The starting design is a helical minibinder of 76 residues, set against a C-type lysozyme inhibitor domain-containing protein from Bacteroidota. Every structure and every change in binding described here is a computational prediction, and none has been measured in the lab.

Target sequence: MKKTLFSTLFFAISTISLAQMVGNDKTKHGCITSAGYTYSFIKKDCIKVFEQEIKLLSVKDETSFQKQTCIIFSKNNKKAEVFLDSIEGTVLTRTGKKGNYTWKNGDITVGKNTGYYIKKGDNIIYSQ

Starting binder sequence: SIAEKMKKILEYILKNIPSNYQEAIQEAQKLISLVKEYKREKEEGEDPKKLKLFLDYLQNRLKSLISFYKKIQASQ

This is the structural model for those sequences.
């Protein structure tokens, strides 16, 4: 194998990551991310984040541009779902007492003060 | 149209942004795909309310990307 071709193939494979495959990618759930779809476990369907009622923006920093997510709640409010990648939602389980509910999965927390927020660890990563 | 103007701006960003800003490049490419999808849905008679939400999303994402691009230019 020629060295130039081999190096180009490895670089191309690396650049075909999730972002490079946006144009023609179907997820394992059959959602077409290039058309704005991602999978919601609560909805059991492909959804568009910007069509959802509760939308949040990422907290802005000097090294990245602002991104958007949403929160989808189960009918009984015991589950919340947020979208932290282009593939599928992250489902969180409600905890706490009435009036002080939060939803958690690992180090991801959804809560509400004036508006909804999403934390990773102790850091707010999205807010309304 | 607004969608054609957005596509032209995105193509300009792609042409002029340094290659080390891969997340911004990929976002611009994604937004171009979404502009094409918006135009198709508009031509197919999609619900005007959903089209407005889609266009508002595209405009907000473009605004964020332009703001980021201006920061890159100012830091050169």
């Amino acid at each position: 194998m020629k060295k130039t071709l081999f190096s180009t193939l490895f670089f191309a494979i690396s650049t075909i990551s999730l972002a490079q495959m946006v144009g023609n990618d179907k997820t394992k759930h059959g959602c077409i991310t290039s058309a704005g779809y991602t999978y919601s476990f609560i909805k059991k369907d492909c959804i568009k984040v910007f069509e959802q009622e509760i939308k949040l923006l990422s907290v802005k920093d000097e090294t990245s541009f602002q991104k958007q997510t949403c929160i989808i709640f189960s009918k009984n409010n015991k589950k919340a779902e947020v979208f932290l990648d282009s593939i599928e939602g992250t489902v969180l389980t409600r905890t706490g007492k009435k009036g002080n509910y939060t939803w958690k999965n690992g180090d991801i927390t959804v809560g509400k003060n004036t508006g909804y927020y999403i934390k990773k660890g102790d850091n707010i990563i999205y807010s309304q | 149209s607004i969608a054609e103007k957005m596509k032209k701006i995105l193509e300009y960003i792609l042409k002029n942004i340094p290659s080390n800003y891969q997340e911004a490049i990929q976002e611009a490419q994604k937004l171009i795909s979404l502009v094409k999808e918006y135009k198709r849905e508009k031509e197919e008679g999609e619900d005007p309310k959903k089209l407005k939400l889609f266009l508002d999303y595209l405009q907000n994402r473009l605004k964020s990307l332009i703001s980021f691009y201006k920061k890159i230019q100012a830091s050169q």

The binder meets the target with its second and third helices. On helix 2, A24 and E27 lie against target F65, while L34 and E37 rest on target A35. Binder E23 and E41 form salt bridges with target K67 and K48, respectively. On helix 3, F54 and Y57 cover target F50, and Y57 also reaches target Q68. Binder R61 and S64 hydrogen-bond to the backbone of target Q66, and binder F68 leans on the target loop from T63 to F65.

Each candidate carries one or more substitutions in the binder and is compared with the parent, the best design so far.

## Candidate 1: Q26F/L34T/Y57N

Variant Q26F/L34T/Y57N is predicted to be strongly affinity-lowering. In the parent, Q26 has no stable contact, L34 rests on target A35, and Y57 spans target F50 and Q68. The candidate has no reliable bound arrangement. Threonine and asparagine are smaller and more polar than the residues they replace, so lost packing is a plausible cause, but the three effects cannot be separated.

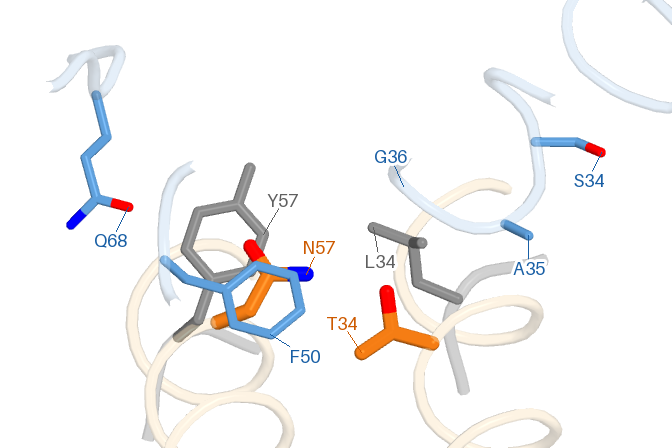
Y57N and L34T near target A35, F50 and Q68, with the variant laid onto the parent's pose, old side chains in gray, new ones in orange and target residues in blue. These views use one predicted model apiece and draw its polar contacts as dashes; a bond that most other predictions lack is treated as absent in the text.

## Candidate 2: E27K

The predicted outcome of E27K is a large loss of binding. E27, on helix 2, lies against target F65, and with lysine there the binder cannot be placed with confidence. The glutamate has no salt bridge with the target to lose, so its shape or its contribution to the local charge may be what matters.

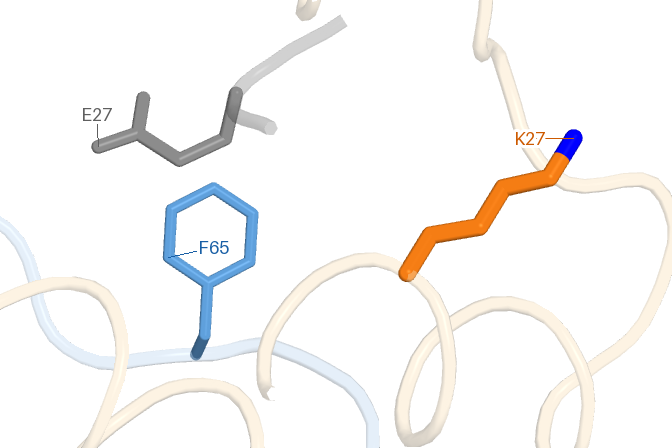
E27K beside target F65, with the variant overlaid on the parent's pose.

## Candidate 3: R61L

Once R61L is made, the binder is expected to grip the target far more loosely than the parent does. R61 reaches from helix 3 to hydrogen-bond with the backbone of target Q66. Leucine is shorter and has no side-chain donor, and no dependable pose emerges. A nonpolar group may be a poor neighbor for this stretch of target backbone.

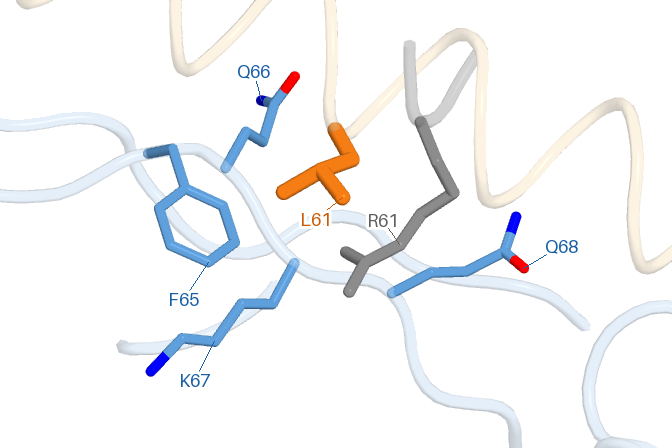
R61L near target F65, Q66, K67 and Q68, with the variant overlaid on the parent's pose.

## Candidate 4: S33G

Variant S33G is scored as affinity-enhancing in the prediction, and it becomes the parent. Position 33, on helix 2, only grazes target S34, whether it holds serine or glycine. Removing the side chain might let the helix settle more comfortably, but the contacts do not explain the gain. Binder R61 also loses its hydrogen bond to target Q66, so that bond alone is unlikely to account for the R61L result.

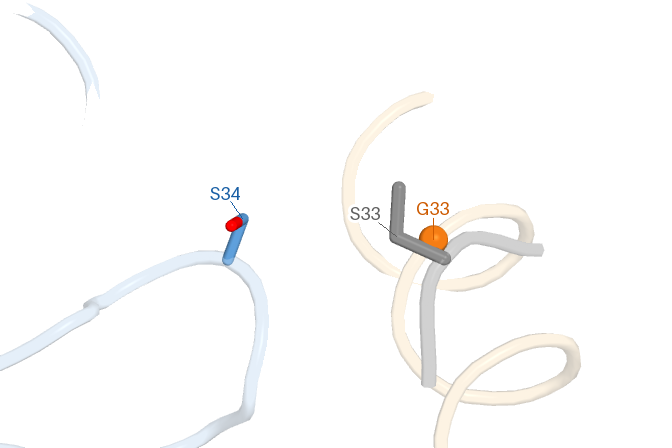
S33G next to target S34.

## Candidate 5: E27L/K50L/L53K

The computed outcome of E27L/K50L/L53K is a steep drop in binding. In the parent, E27 sits against target F65. On helix 3, K50 brushes target E51, and L53 lightly touches target F50, E51 and K55. The candidate has no trustworthy pose. This is another loss involving E27, although the changes on helix 3 could also be responsible.

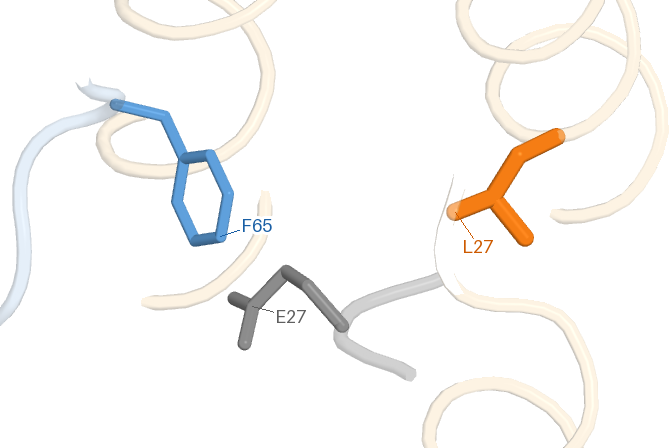
E27L beside target F65, with the variant overlaid on the parent's pose.

## Candidate 6: K71N

With K71N, the binder is predicted to hold the target about as tightly as the parent does. K71, near the end of helix 3, just reaches target D61 and E62, and the shorter asparagine makes no lasting contact. Opposite charges that hardly meet appear to contribute little. The parent keeps its lysine.

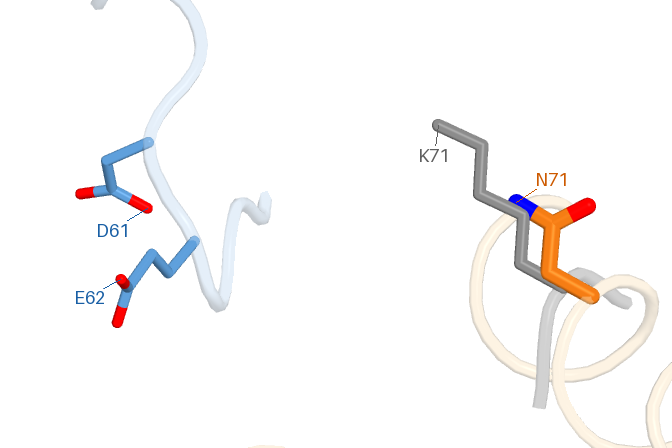
K71N near target D61 and E62.

## Candidate 7: E37R

Variant E37R is predicted to be sharply affinity-lowering. E37 rests on target A35, whereas the arginine variant yields no convincing complex. Arginine is longer and reverses the charge, and either change could disturb the fit over this small helical residue.

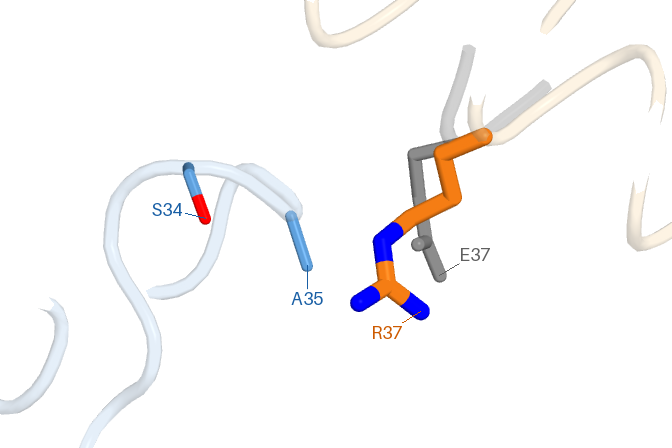
E37R near target S34 and A35.

## Candidate 8: L53F

The modelled outcome of L53F is a large loss of binding. L53 skims target F50, E51 and K55, and phenylalanine still only skims F50 and E51. The ring therefore adds bulk without gaining any real packing. Crowding is possible, but so small a change in contacts does not explain the size of the loss.

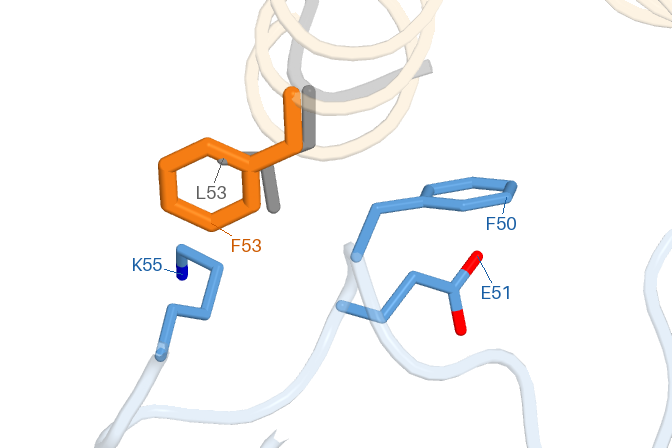
L53F near target F50, E51 and K55.

## Candidate 9: A24V/F54W/K71Y

Once A24V/F54W/K71Y is made, the binder is expected to grip more loosely than the parent does. V24 keeps the alanine's contact with target F65. W54 stays on target F50 and extends to K48, and Y71 settles against target E62, which the lysine hardly touched. Meanwhile, the salt bridge from binder E41 to target K48 disappears. The tryptophan may disturb K48, though no substitution is tested alone. Here, larger side chains add contact without improving the design.

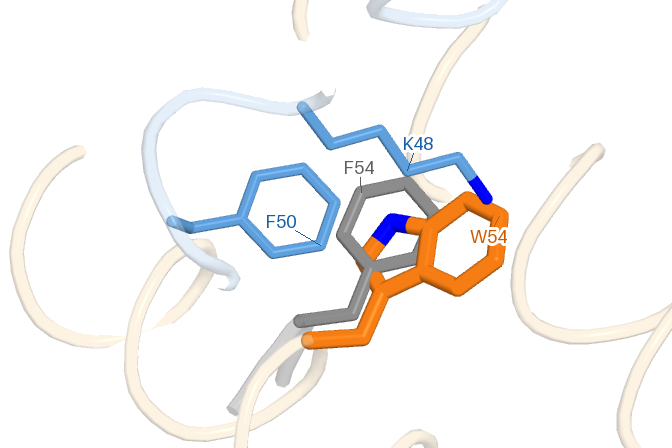
F54W beside target K48 and F50.

## Candidate 10: Y21N

Variant Y21N is predicted to be affinity-enhancing and is carried forward with S33G. Position 21 lies in the loop before helix 2, and neither residue there makes steady contact with the target. Asparagine often suits turns and helix starts, so it may help the binder's own shape. The interface itself offers no explanation.

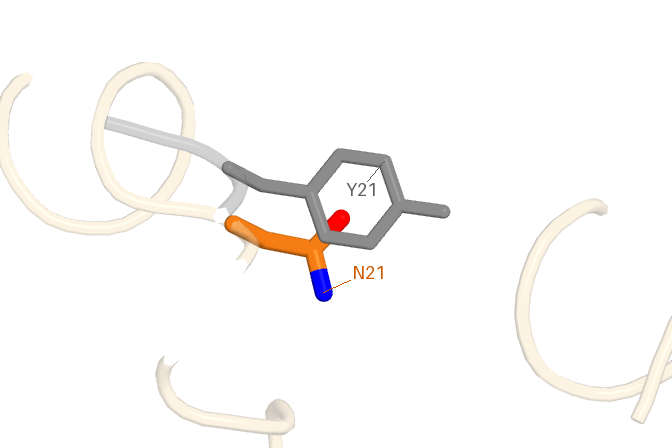
Y21N, with no target residue close enough to be drawn.

## Candidate 11: K50D

The predicted outcome of K50D is a major loss of binding. In the current parent, binder K50 lies against target E51, setting a positive side chain beside a negative one. Aspartate instead brings a negative charge close to that glutamate. Repulsion, together with the loss of lysine's long packing surface, is the likely cause.

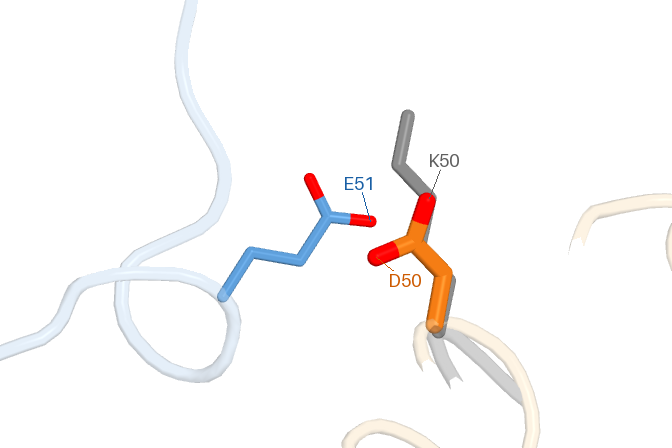
K50D facing target E51.

## Candidate 12: Y57R

With Y57R, the modelled grip on the target is much looser than the parent's. The tyrosine ring packs against target F50 and Q68, and the arginine variant finds no reliable way to dock. A flexible, charged side chain is probably a poor replacement for a rigid aromatic one here. This agrees with the candidate containing Y57N, and this time the position is tested alone.

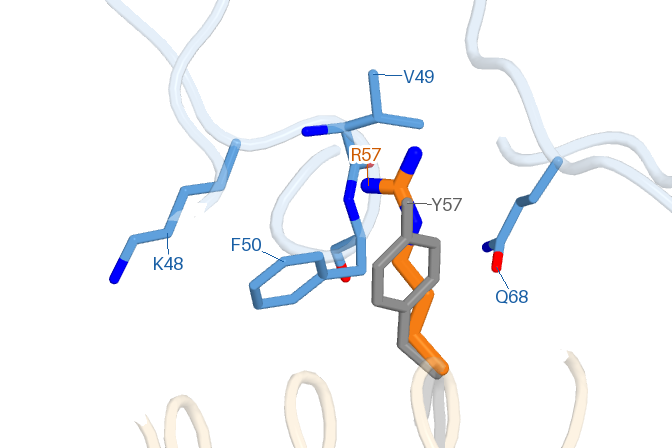
Y57R near target K48, V49, F50 and Q68, with the variant overlaid on the parent's pose.

## Candidate 13: L58I

Variant L58I is computed to be affinity-preserving. Although position 58 is next to Y57 on helix 3, neither leucine nor isoleucine keeps up any contact with the target. The two are alike in size and hydrophobicity, which fits the unchanged result. The parent retains L58.

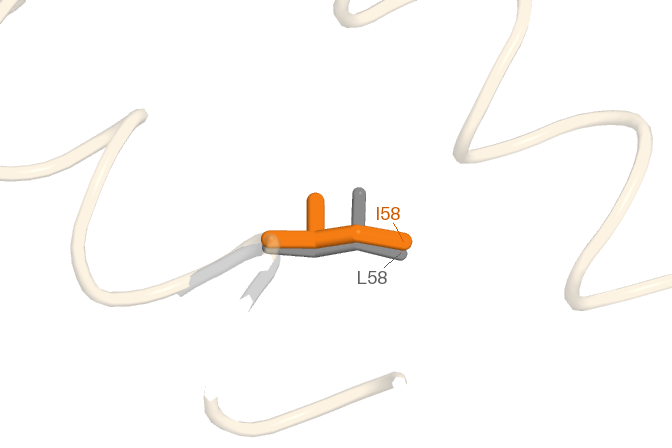
L58I, with the parent laid onto the new pose and no target residue close enough to be drawn.

## Candidate 14: E23Y/S64Y/F68M

The expected outcome of E23Y/S64Y/F68M is a large fall in binding. In this parent, E23 and F68 both lie against target F65, while binder S64 nestles against target Q66 and hydrogen-bonds to its backbone. Y23 and M68 make no stable contacts, and Y64 gives up the hydrogen bond to lean on F65. The binder shifts, and its A24 and E27 also leave F65. A bulky tyrosine in the serine's place could be prying the surfaces apart, but the other substitutions may share the blame.

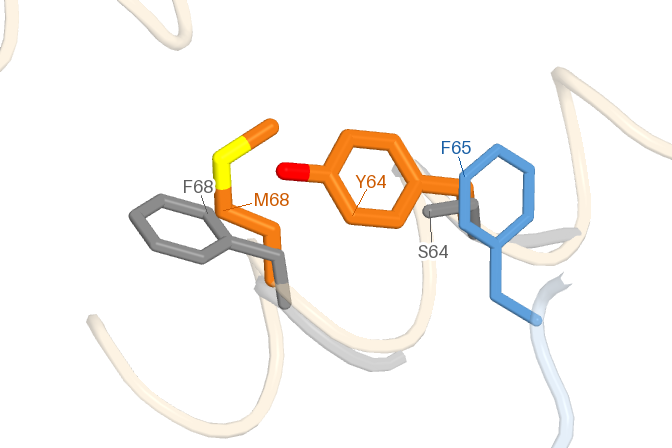
S64Y and F68M near target F65, with the parent laid onto the new pose.

## Candidate 15: S19E/E41L/F68V

Once S19E/E41L/F68V is made, the binder is predicted to grip more tightly, and this candidate becomes the parent. Loop position 19 stays clear of the target before and after. L41 gives up the glutamate's salt bridge and only brushes target K48, while V68 keeps the phenylalanine's contact with target F65. Elsewhere, binder K71 gains a hydrogen bond to the backbone of target E62, and binder A24 loses touch with F65.

The smaller valine may let the end of helix 3 approach the target loop, but no single substitution can be credited. The K48 salt bridge is evidently dispensable in this combination, so its loss need not be what hurt candidate 9.

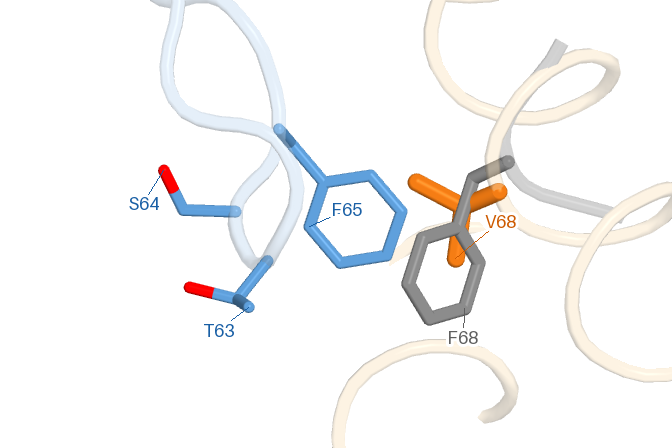
F68V beside target T63, S64 and F65.

## Candidate 16: L34E

Variant L34E is predicted to be strongly affinity-lowering. L34 covers target A35, and the glutamate touches both A35 and G36. The binder moves, and its E37 now packs against and hydrogen-bonds to target Y37. These new contacts do not compensate, probably because a charged group is costly to place on this small nonpolar patch. The earlier loss involving L34T is also consistent with a preference for a hydrophobic residue.

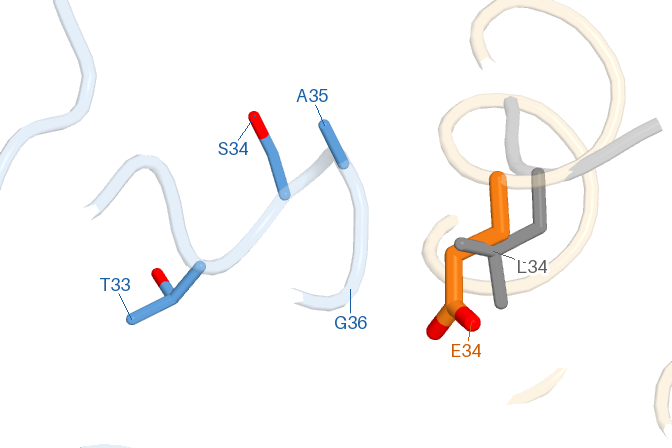
L34E near target T33, S34, A35 and G36.

## The resulting design

The best design overall is candidate 15, which carries S19E/Y21N/S33G/E41L/F68V. It is predicted to bind far better than the starting design, and its interface is modelled with confidence.

Final binder sequence: SIAEKMKKILEYILKNIPENNQEAIQEAQKLIGLVKEYKRLKEEGEDPKKLKLFLDYLQNRLKSLISVYKKIQASQ

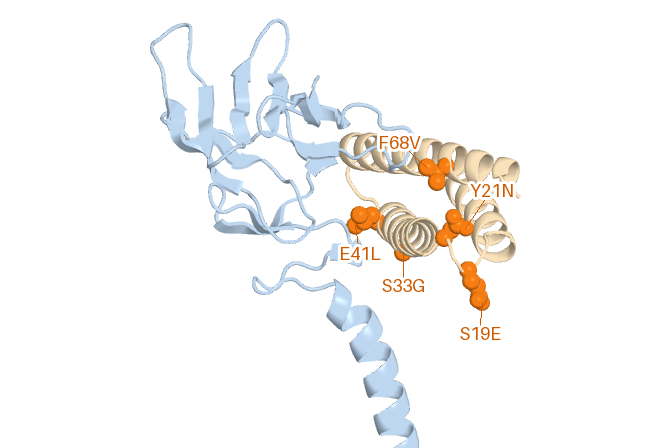
The whole final complex, with the target in pale blue, the binder in pale orange and side chains that differ from the start as orange spheres.

## What this target wants

The predictions favor a binder that covers target F65, F50 and A35. Around F65, the final design uses E23, E27, L65 and V68, so a compact hydrophobic residue can suffice at binder position 68. At F50, it uses the aromatic rings of F54 and Y57, with the tyrosine also reaching target Q68. At A35, the favored pair is a hydrophobic L34 and an acidic E37.

Polar contacts complete the interface. The small binder S64 bonds to the backbone of target Q66, and the positive K50 lies against target E51. Binder K71 reaches the backbone of target E62, although asparagine was tolerated there in an earlier parent. The predictions also favor keeping R61 over leucine, and they favor G33 and N21 for reasons the contacts leave open.

They disfavor lysine at binder position 27, arginine at 37 or 57, an acidic residue at 34 or 50, and phenylalanine at 53. Added bulk at 54 or 64 is also suspect, though it was tested only in combinations. Extra contact is no guarantee of stronger predicted binding, and the improved designs all keep their hold on the target's F65, F50 and A35 region through largely the same side chains as the start.